# Changing an antibody Fv against a DUF4911 domain-containing protein

The target was a DUF4911 domain-containing protein from Desulfonatronum.

Target sequence, possibly a single domain: MSESNTGRGPRWSSRIYLRVDPGDIAVMKFFLEACDNLAFLSTISPHTAVARLVFAPDQEIEVRRFLHAVALETPWTEVWSCRGNEP

Starting VH and VL, each numbered sequentially: VH: QVQLVESGGGVVQPGRSLRLSCAASGFTVSDYNMHWVRQAPGKGLEWVALINYYRGTKYYADSVKGRFTISRDNSKNTVYLQVNTLRAEDTALYYCAREGGDDDYYYDGALGYWGQGTLVTVSS VL: QSVLTQPPSVSAAPGQMVTISCSGSSSDPDLLGMSWYQHLPGTAPKLLIYDDDKRPSGIPDRFSGSKSGTSVTLGITGLQTGDEADYYCGTFDLDNPRQVFGGGTKLTVL

Computed backbone of the complex, before any changes:
């Protein structure tokens, strides 16, 4: 997983913004930890139901497969997404 | 280098339709969120629509929902805005914009690249 | 309707400094960081600032962004006659996916 955040976003990371009930975020993180560093999930603020998933652009198919696989246990709605930059 | 060139504007009567085009070069349009933003005479910028890179999910301003359709043709590297049932208030310079900017300083939601715009005038 | 409020105009002499405020946006957790755009008549808008205070490559450091409470500010120092333009703040609303722009500020360099 690439990460660079000293005043800059990751240069080539993709992002998916999800609406997930706050109680389910930890469960989604638990499932994600079993996926061999596929992506990084964080909340946007402690009071919002919006989480952000950060991952390498070439992992997008697997990340989206993961989201569909966990949808019954941690229901989510994709709010918005953007593709990372690649050289 | 990234370049966006809009076309297809013109003078039309109310109730008519136009198709605006945004030809892109220097990047692949299907990899990015693409937007249309317009500016009516004497007014500020107004967001119109976006097409998300993933599966082409589309979002519209309330003022155009049901009348305008954003789309893309990846084989021509082009984004379209079909503007139907035009009204006088749709008179504007229509810009195409790409999300993201410089590779080192990208921020989600920022419109880093813009075309020069294409003018739509709705008059009777 | 716009939720971002800007003054309609500002002015200053060459070499001086101005600030342009944008208010009403940044305490909503579903809005992303603020961007600023310069719009010179007859040209495409140009991104000056993103994520409240960051500059894209090629934007001189006399353009700056800052945030205080619910207000975000564009600062321009060393004003030049070429800075005369309309300036817009903008952000992205995650709750209702869309760009939101302020009404714009006309900068006059006297």
């Amino acid at each position: 997983m690439s990460e660079s955040n000293t005043g800059r976003g990751p240069r080539w990371s993709s992002r998916i913004y999800l609406r997930v009930d706050p109680g389910d975020i930890a469960v989604m993180k638990f499932f994600l930890e079993a996926c061999d560093n596929l992506a990084f999930l964080s909340t946007i603020s402690p009071h919002t139901a919006v989480a952000r998933l950060v991952f390498a652009p070439d992992q997008e198919i697997e990340v989206r497969r993961f989201l569909h696989a966990v949808a019954l246990e941690t229901p989510w709605t994709e709010v918005w997404s953007c593709r990372g930059n690649e050289p | 280098q990234v370049q966006l060139v809009e076309s297809g504007g013109g003078v039309v009567q109310p109730g008519r339709s136009l198709r605006l085009s945004c030809a892109a070069s220097g990047f692949t349009v299907s990899d990015y969120n693409m937007h249309w933003v317009r500016q009516a005479p004497g007014k500020g910028l107004e967001w119109v629509a976006l097409i998300n890179y993933y599966r082409g999910t589309k979002y519209y301003a309330d003022s155009v929902k049901g009348r305008f359709t954003i789309s893309r043709d990846n084989s021509k590297n082009t984004v379209y805005l079909q503007v139907n049932t035009l009204r006088a208030e749709d008179t504007a310079l229509y810009y195409c914009a790409r999300e993201g900017g410089d590779d080192d300083y990208y921020y989600d939601g920022a419109l880093g690249y813009w075309g020069q715009g294409t003018l739509v005038t709705v008059s009777s | 309707q716009s939720v971002l409020t800007q003054p309609p105009s500002v002015s200053a002499a060459p070499g001086q400094m101005v600030t342009i405020s944008c208010s009403g946006s940044s305490s909503d957790p579903d809005l992303l960081g603020m961007s600023w755009y310069q719009h010179l008549p007859g040209t495409a808008p140009k991104l000056l600032i993103y994520d409240d205070d960051k500059r894209p490559s090629g934007i001189p450091d006399r353009f700056s962004g800052s945030k205080s409470g619910t207000s975000v500010t564009l600062g321009i120092t060393g004003l030049q006659t070429g800075d005369e333009a309309d300036y817009y703040c903008g952000t992205f609303d995650l709750d209702n996916p869309r760009q939101v722009f302020g009404g714009g500020t006309k900068l006059t360099v006297l």

All structures and binding changes here came from a computational model, and none was measured.

## Y to R at VH position 53

Relative to the starting design, Y to R at VH position 53 was predicted to disfavor complex formation. The tyrosine, in CDR-H2, had hydrogen-bonded to target E60 and R64 while resting against E60, S81, C82 and R83. The arginine could not be placed with confidence, so its contacts were unknown.

Arginine can pair with glutamate, but this patch also held target R64 and R83. A neutral ring with a hydroxyl plausibly suited those mixed charges better. The starting sequence remained the working design.

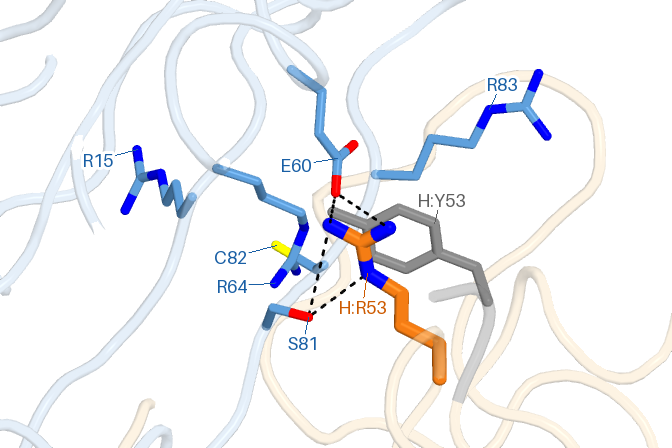
Y to R at VH position 53, with the old side chain gray, the new one orange and target residues including E60, R64 and R83 blue. The close-ups each come from a single predicted structure, whose polar contacts are dashed; the description keeps to bonds found in a majority of the models.

## Y to F at VH position 59 and D to Q at VH position 104

The candidate with Y to F at VH position 59 and D to Q at VH position 104 roughly matched the working design in predicted binding. In CDR-H2, Y59 had only grazed target V79, whereas the phenylalanine lay against target W80. In CDR-H3, D104 had brushed target R8 and R11, and the glutamine settled against target P10. The closer contacts brought no net benefit, and neither change was kept.

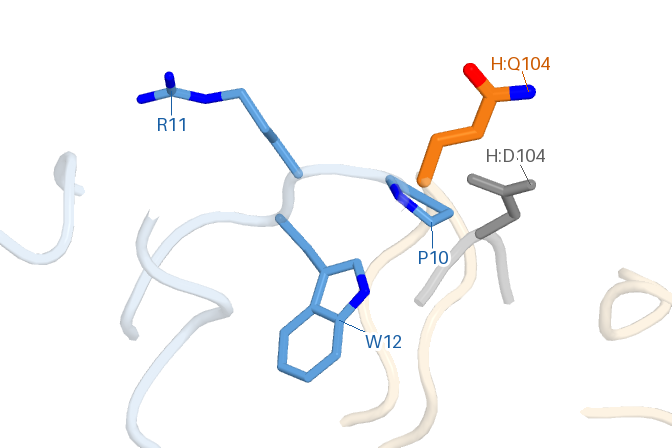
D to Q at VH position 104, with target P10, R11 and W12.

## Y to W at VH position 32 and D to E at VH position 108

Modeling suggested that, with Y to W at VH position 32 and D to E at VH position 108, the binder retained its affinity. In CDR-H1, Y32 had made marginal contact with target N85, and the tryptophan found no steady partner.

In CDR-H3, the glutamate preserved the aspartate's salt bridge to target R15 and hydrogen bond to target Y17, though it leaned on R15 instead of Y17 and C82. VL L94 also reached target I44. Either acid apparently supplied the carboxylate this site could use. Both changes were dropped.

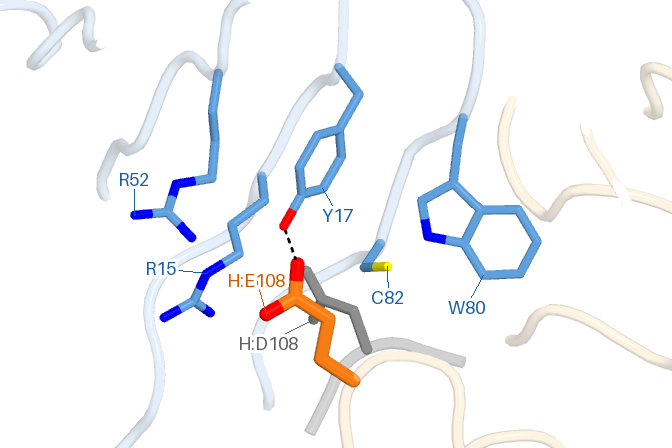
D to E at VH position 108, with target R15, Y17 and C82 among the residues drawn.

## Y to D at VH position 105

The computed verdict on Y to D at VH position 105 was essentially unchanged binding. This CDR-H3 tyrosine had rested against R8 in a target loop, while the aspartate only skimmed target R11 and W12. That suggested the ring's contact had contributed little. The working design kept its tyrosine.

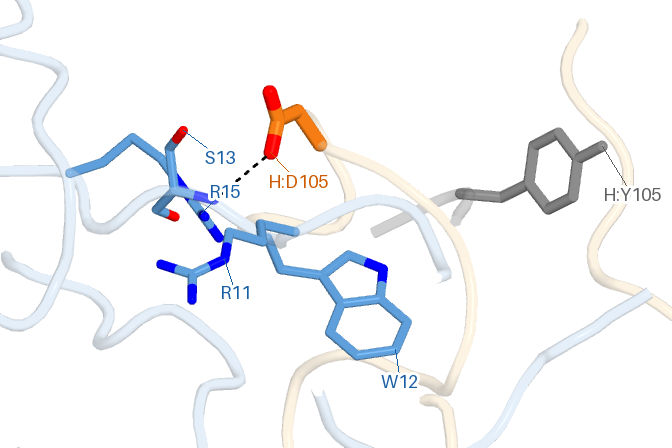
Y to D at VH position 105, with the old binder laid onto the new pose beside target R11, W12, S13 and R15.

## D to L at VL position 30

With D to L at VL position 30, the predicted interaction gained strength over the working design. The CDR-L1 aspartate had formed a salt bridge with target R19 and a hydrogen bond with target T48. Leucine traded these for close contact with target T48 and V50, and VH Y32 came to rest against target N85.

An acid pays a price for shedding water at an interface, and target R19 already had a partner in VL D95. Covering the nearby nonpolar surface was probably worth more than the polar bonds. The leucine joined the working design.

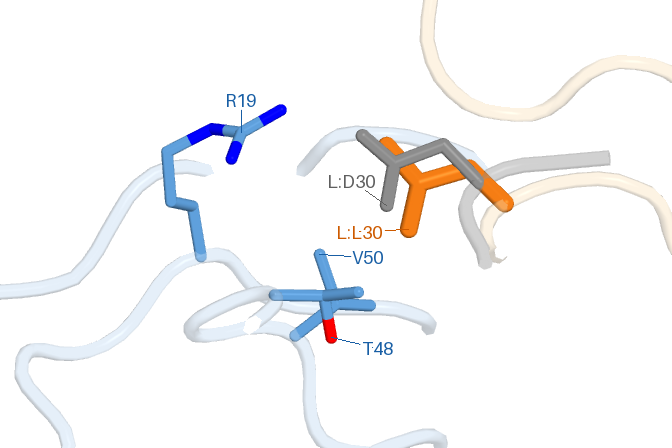
D to L at VL position 30, with target R19, T48 and V50.

## Y to V at VH position 54

For Y to V at VH position 54, the direction of predicted binding was downward. The CDR-H2 tyrosine had lain against R64 on a target helix, but valine scarcely reached target R64 or S81. The contact between VH Y32 and target N85 also disappeared. An aromatic ring offers arginine a broad face, which a short, branched side chain probably could not replace. The tyrosine stayed.

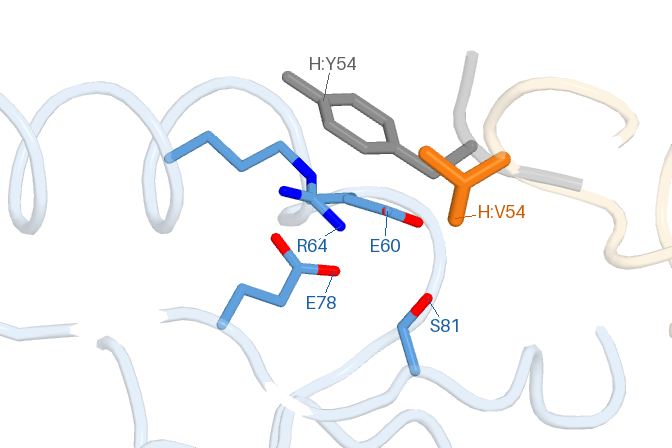
Y to V at VH position 54, with target E60, R64, E78 and S81.

## L to Y at VL position 32

Relative to the working design, L to Y at VL position 32 seemed in the model to disfavor complex formation. Both residues contacted target Y17 from CDR-L1, but the pose shifted with tyrosine. VH E99 gained contact with target W80 and VL P97 with target V79, while VH Y32 left target N85 and VL L30 left target T48. The larger ring may have fitted only by moving the binder into a less favorable position. Leucine was retained.

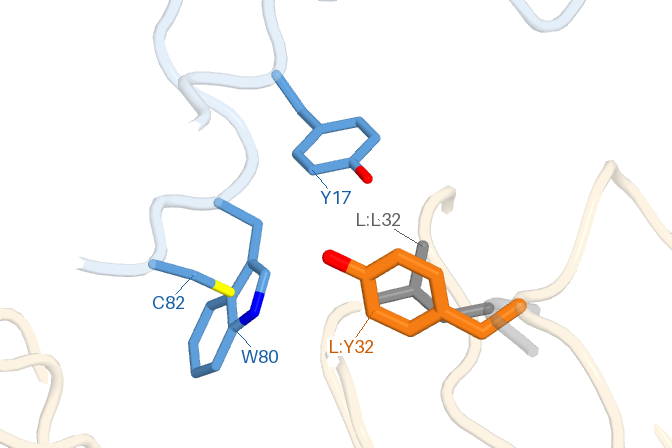
L to Y at VL position 32, with target Y17, W80 and C82.

## Y to E at VH position 54

The candidate with Y to E at VH position 54 underperformed the working design in predicted binding. Glutamate kept the tyrosine's contact with target R64 and added a salt bridge to it. However, it also sat near the negative target E78, and VH R55 now approached the positive target R64.

Repulsion may have outweighed the new ion pair. Together with the valine result, this pointed to a preference for a neutral aromatic residue, and the change was discarded.

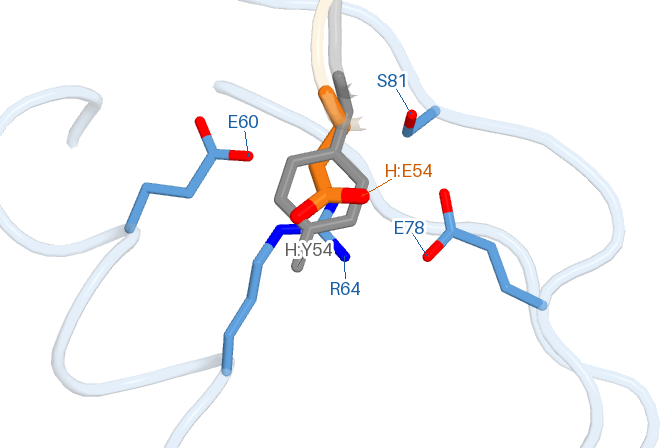
Y to E at VH position 54, with target E60, R64, E78 and S81.

## Y to S at VH position 59

Modeling suggested that, after Y to S at VH position 59, the binder kept about the same affinity. The tyrosine by now lay against target W80, whereas serine had no lasting target contact. VH Y32 also lost touch with target N85, and VH N33 with W80. The contacts did not explain why these losses cost so little, but the ring appeared dispensable. The working design was left as it was.

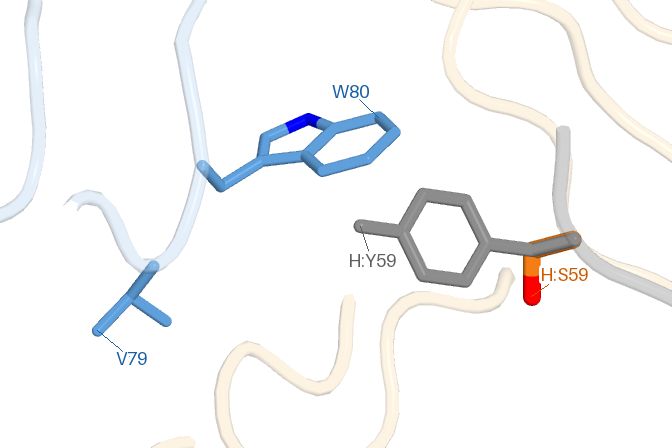
Y to S at VH position 59, with target V79 and W80.

## L to M at VL position 94

The computed verdict on L to M at VL position 94 was improved binding. The CDR-L3 leucine had nestled against target Y17 and W80, and methionine kept those contacts while reaching target V79. The pose shifted, and VH E99 gained a hydrogen bond to W80. Meanwhile, VH N52 lost a hydrogen bond to target S81, VH D108 no longer pressed against target R15, and VL L30 left target T48.

The flexible methionine may have fitted these target strands better in this setting, though so much moved that the gain could not be tied to any one contact. It was carried forward.

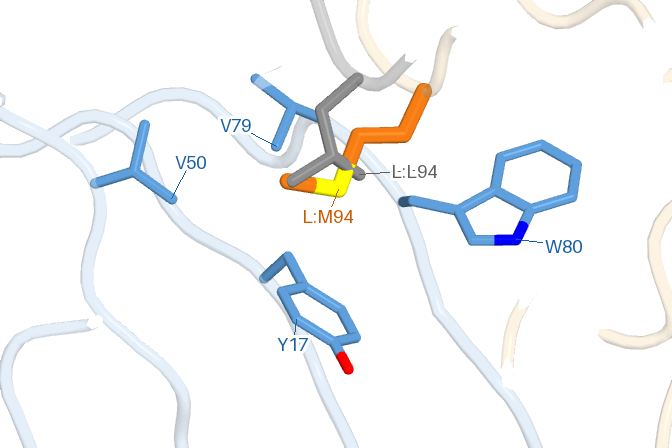
L to M at VL position 94, with target Y17, V50, V79 and W80.

## Y to K at VH position 107

With Y to K at VH position 107, the predicted interaction lost strength against the working design. Neither residue at this CDR-H3 position touched the target consistently. Elsewhere, VH Y53 lost its hydrogen bond to target R64, VH N52 regained its bond to target S81, and VH Y54 met target E60. Direct contacts offered no explanation, although the tyrosine may have helped shape the loop. It stayed in place.

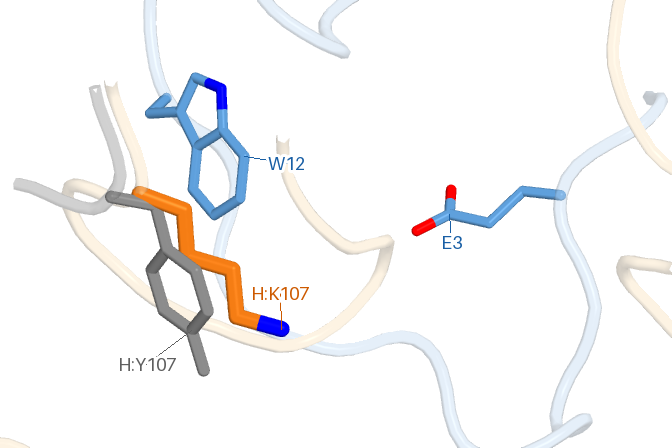
Y to K at VH position 107, with target E3 and W12.

## Y to N at VH position 32 and G to S at VH position 109

For Y to N at VH position 32 together with G to S at VH position 109, predicted binding moved upward. The tyrosine had by then been hydrogen-bonding to target N85, while asparagine made no stable contact. In CDR-H3, the glycine had lacked a steady partner, and serine hydrogen-bonded to target W80 as VH E99 lost its own bond there. VH N52 recovered its bond to target S81, and VH D108 lost contact with target C82.

A small hydroxyl group is a plausible partner for tryptophan's ring NH, but neither change was tested alone, so the credit belonged to the pair. Both entered the working design.

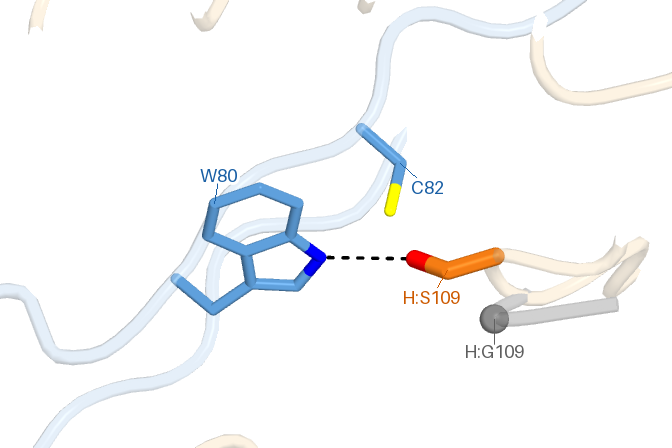
G to S at VH position 109, with target W80 and C82.

## Y to Q at VH position 53 and Y to V at VH position 59

Relative to the working design, Y to Q at VH position 53 with Y to V at VH position 59 was predicted to strongly disfavor complex formation. Glutamine stayed against target C82 and R83 and hydrogen-bonded to the R83 backbone, but lacked the tyrosine's links to target E60, R64 and S81. The valine preserved contact with target W80.

The pose shifted, separating VH D31 from its salt-bridge partner, target R83, and VH N33 from W80. VH R55 approached the like-charged target R64. A new hydrogen bond from VH Y54 to target E60 and contact between VL L32 and target I44 did not compensate. Earlier candidates made the loss of VH Y53 the likelier cause, though this one could not separate the changes. Neither was kept.

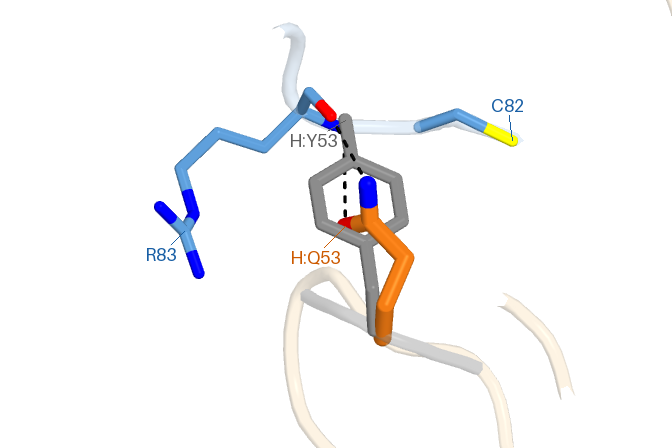
Y to Q at VH position 53, with the old binder laid onto the new pose beside target C82 and R83.

## M to L at VL position 94

The candidate with M to L at VL position 94 paralleled the working design in predicted binding. Both residues lay against target Y17 and W80, and with leucine VH Y105 also contacted target P10. Methionine no longer reached target V79 in the working design, so its earlier advantage may have depended on the surrounding residues and pose. With no gain from reverting, methionine stayed.

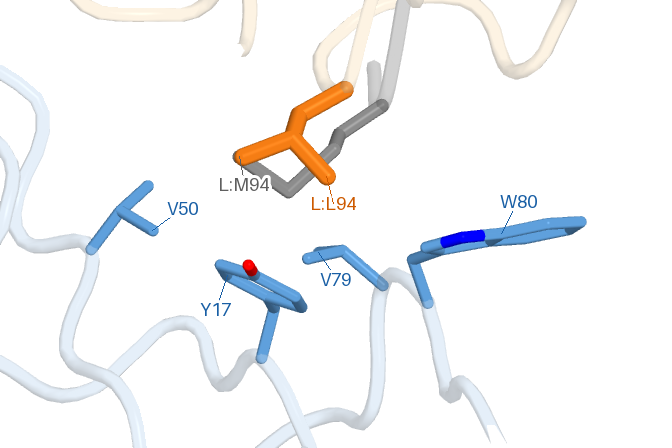
M to L at VL position 94, with target Y17, V50, V79 and W80.

## N to Q at VH position 52

Modeling suggested that, upon N to Q at VH position 52, the binder lost affinity. Both CDR-H2 amides touched target W80 and hydrogen-bonded to the backbone and side chain of target S81. VH N33 lost contact with W80, while VH Y54 reached target E78 and VH R98 hydrogen-bonded to target N85. These contacts did not clearly explain the loss, though the longer amide may have needed a strained fit to make the same bonds. Asparagine was retained.

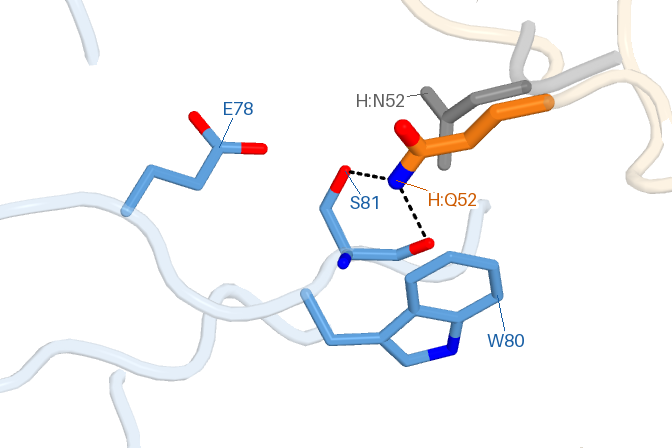
N to Q at VH position 52, with target E78, W80 and S81.

## The final design and what the target wanted

The best design overall: VH: QVQLVESGGGVVQPGRSLRLSCAASGFTVSDNNMHWVRQAPGKGLEWVALINYYRGTKYYADSVKGRFTISRDNSKNTVYLQVNTLRAEDTALYYCAREGGDDDYYYDSALGYWGQGTLVTVSS VL: QSVLTQPPSVSAAPGQMVTISCSGSSSDPLLLGMSWYQHLPGTAPKLLIYDDDKRPSGIPDRFSGSKSGTSVTLGITGLQTGDEADYYCGTFDMDNPRQVFGGGTKLTVL

It carried D to L at VL position 30, L to M at VL position 94, Y to N at VH position 32 and G to S at VH position 109. Its predicted binding was far better than that of the starting design, with moderate confidence in the modeled interface.

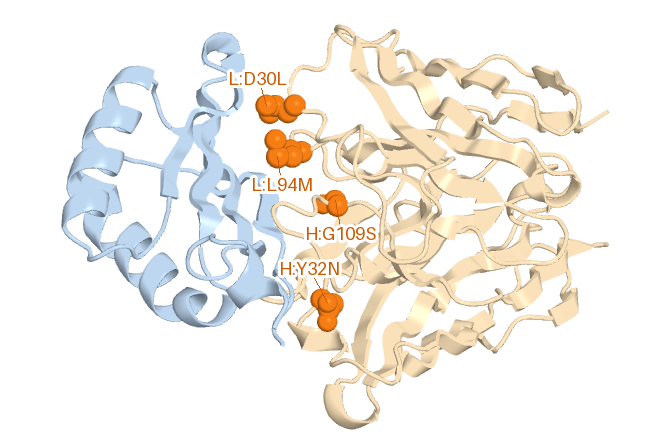
The whole final complex, with the target pale blue, the binder pale orange and side chains that differ from the start as orange spheres.

The predictions favored tyrosines at VH positions 53 and 54, facing the mixed charges around target E60 and R64, and a short amide at VH position 52 for target S81. They also favored aliphatic side chains along the target's strands: leucine at VL position 30 against V50, leucine at VL position 32 against Y17, and methionine or leucine at VL position 94 against Y17 and W80. Serine at VH position 109 added a polar partner for target W80, though it was only tested alongside asparagine at VH position 32.

Acids at VH positions 31 and 108 and VL position 95 paired with target R83, R15 and R19, respectively, but none was tested by removing its charge. VH positions 59 and 105 looked tolerant. The predictions argued against giving up the rings at VH positions 53 and 54, placing an acid near target E78, lengthening VH N52, enlarging VL L32 to tyrosine, or putting lysine at VH position 107.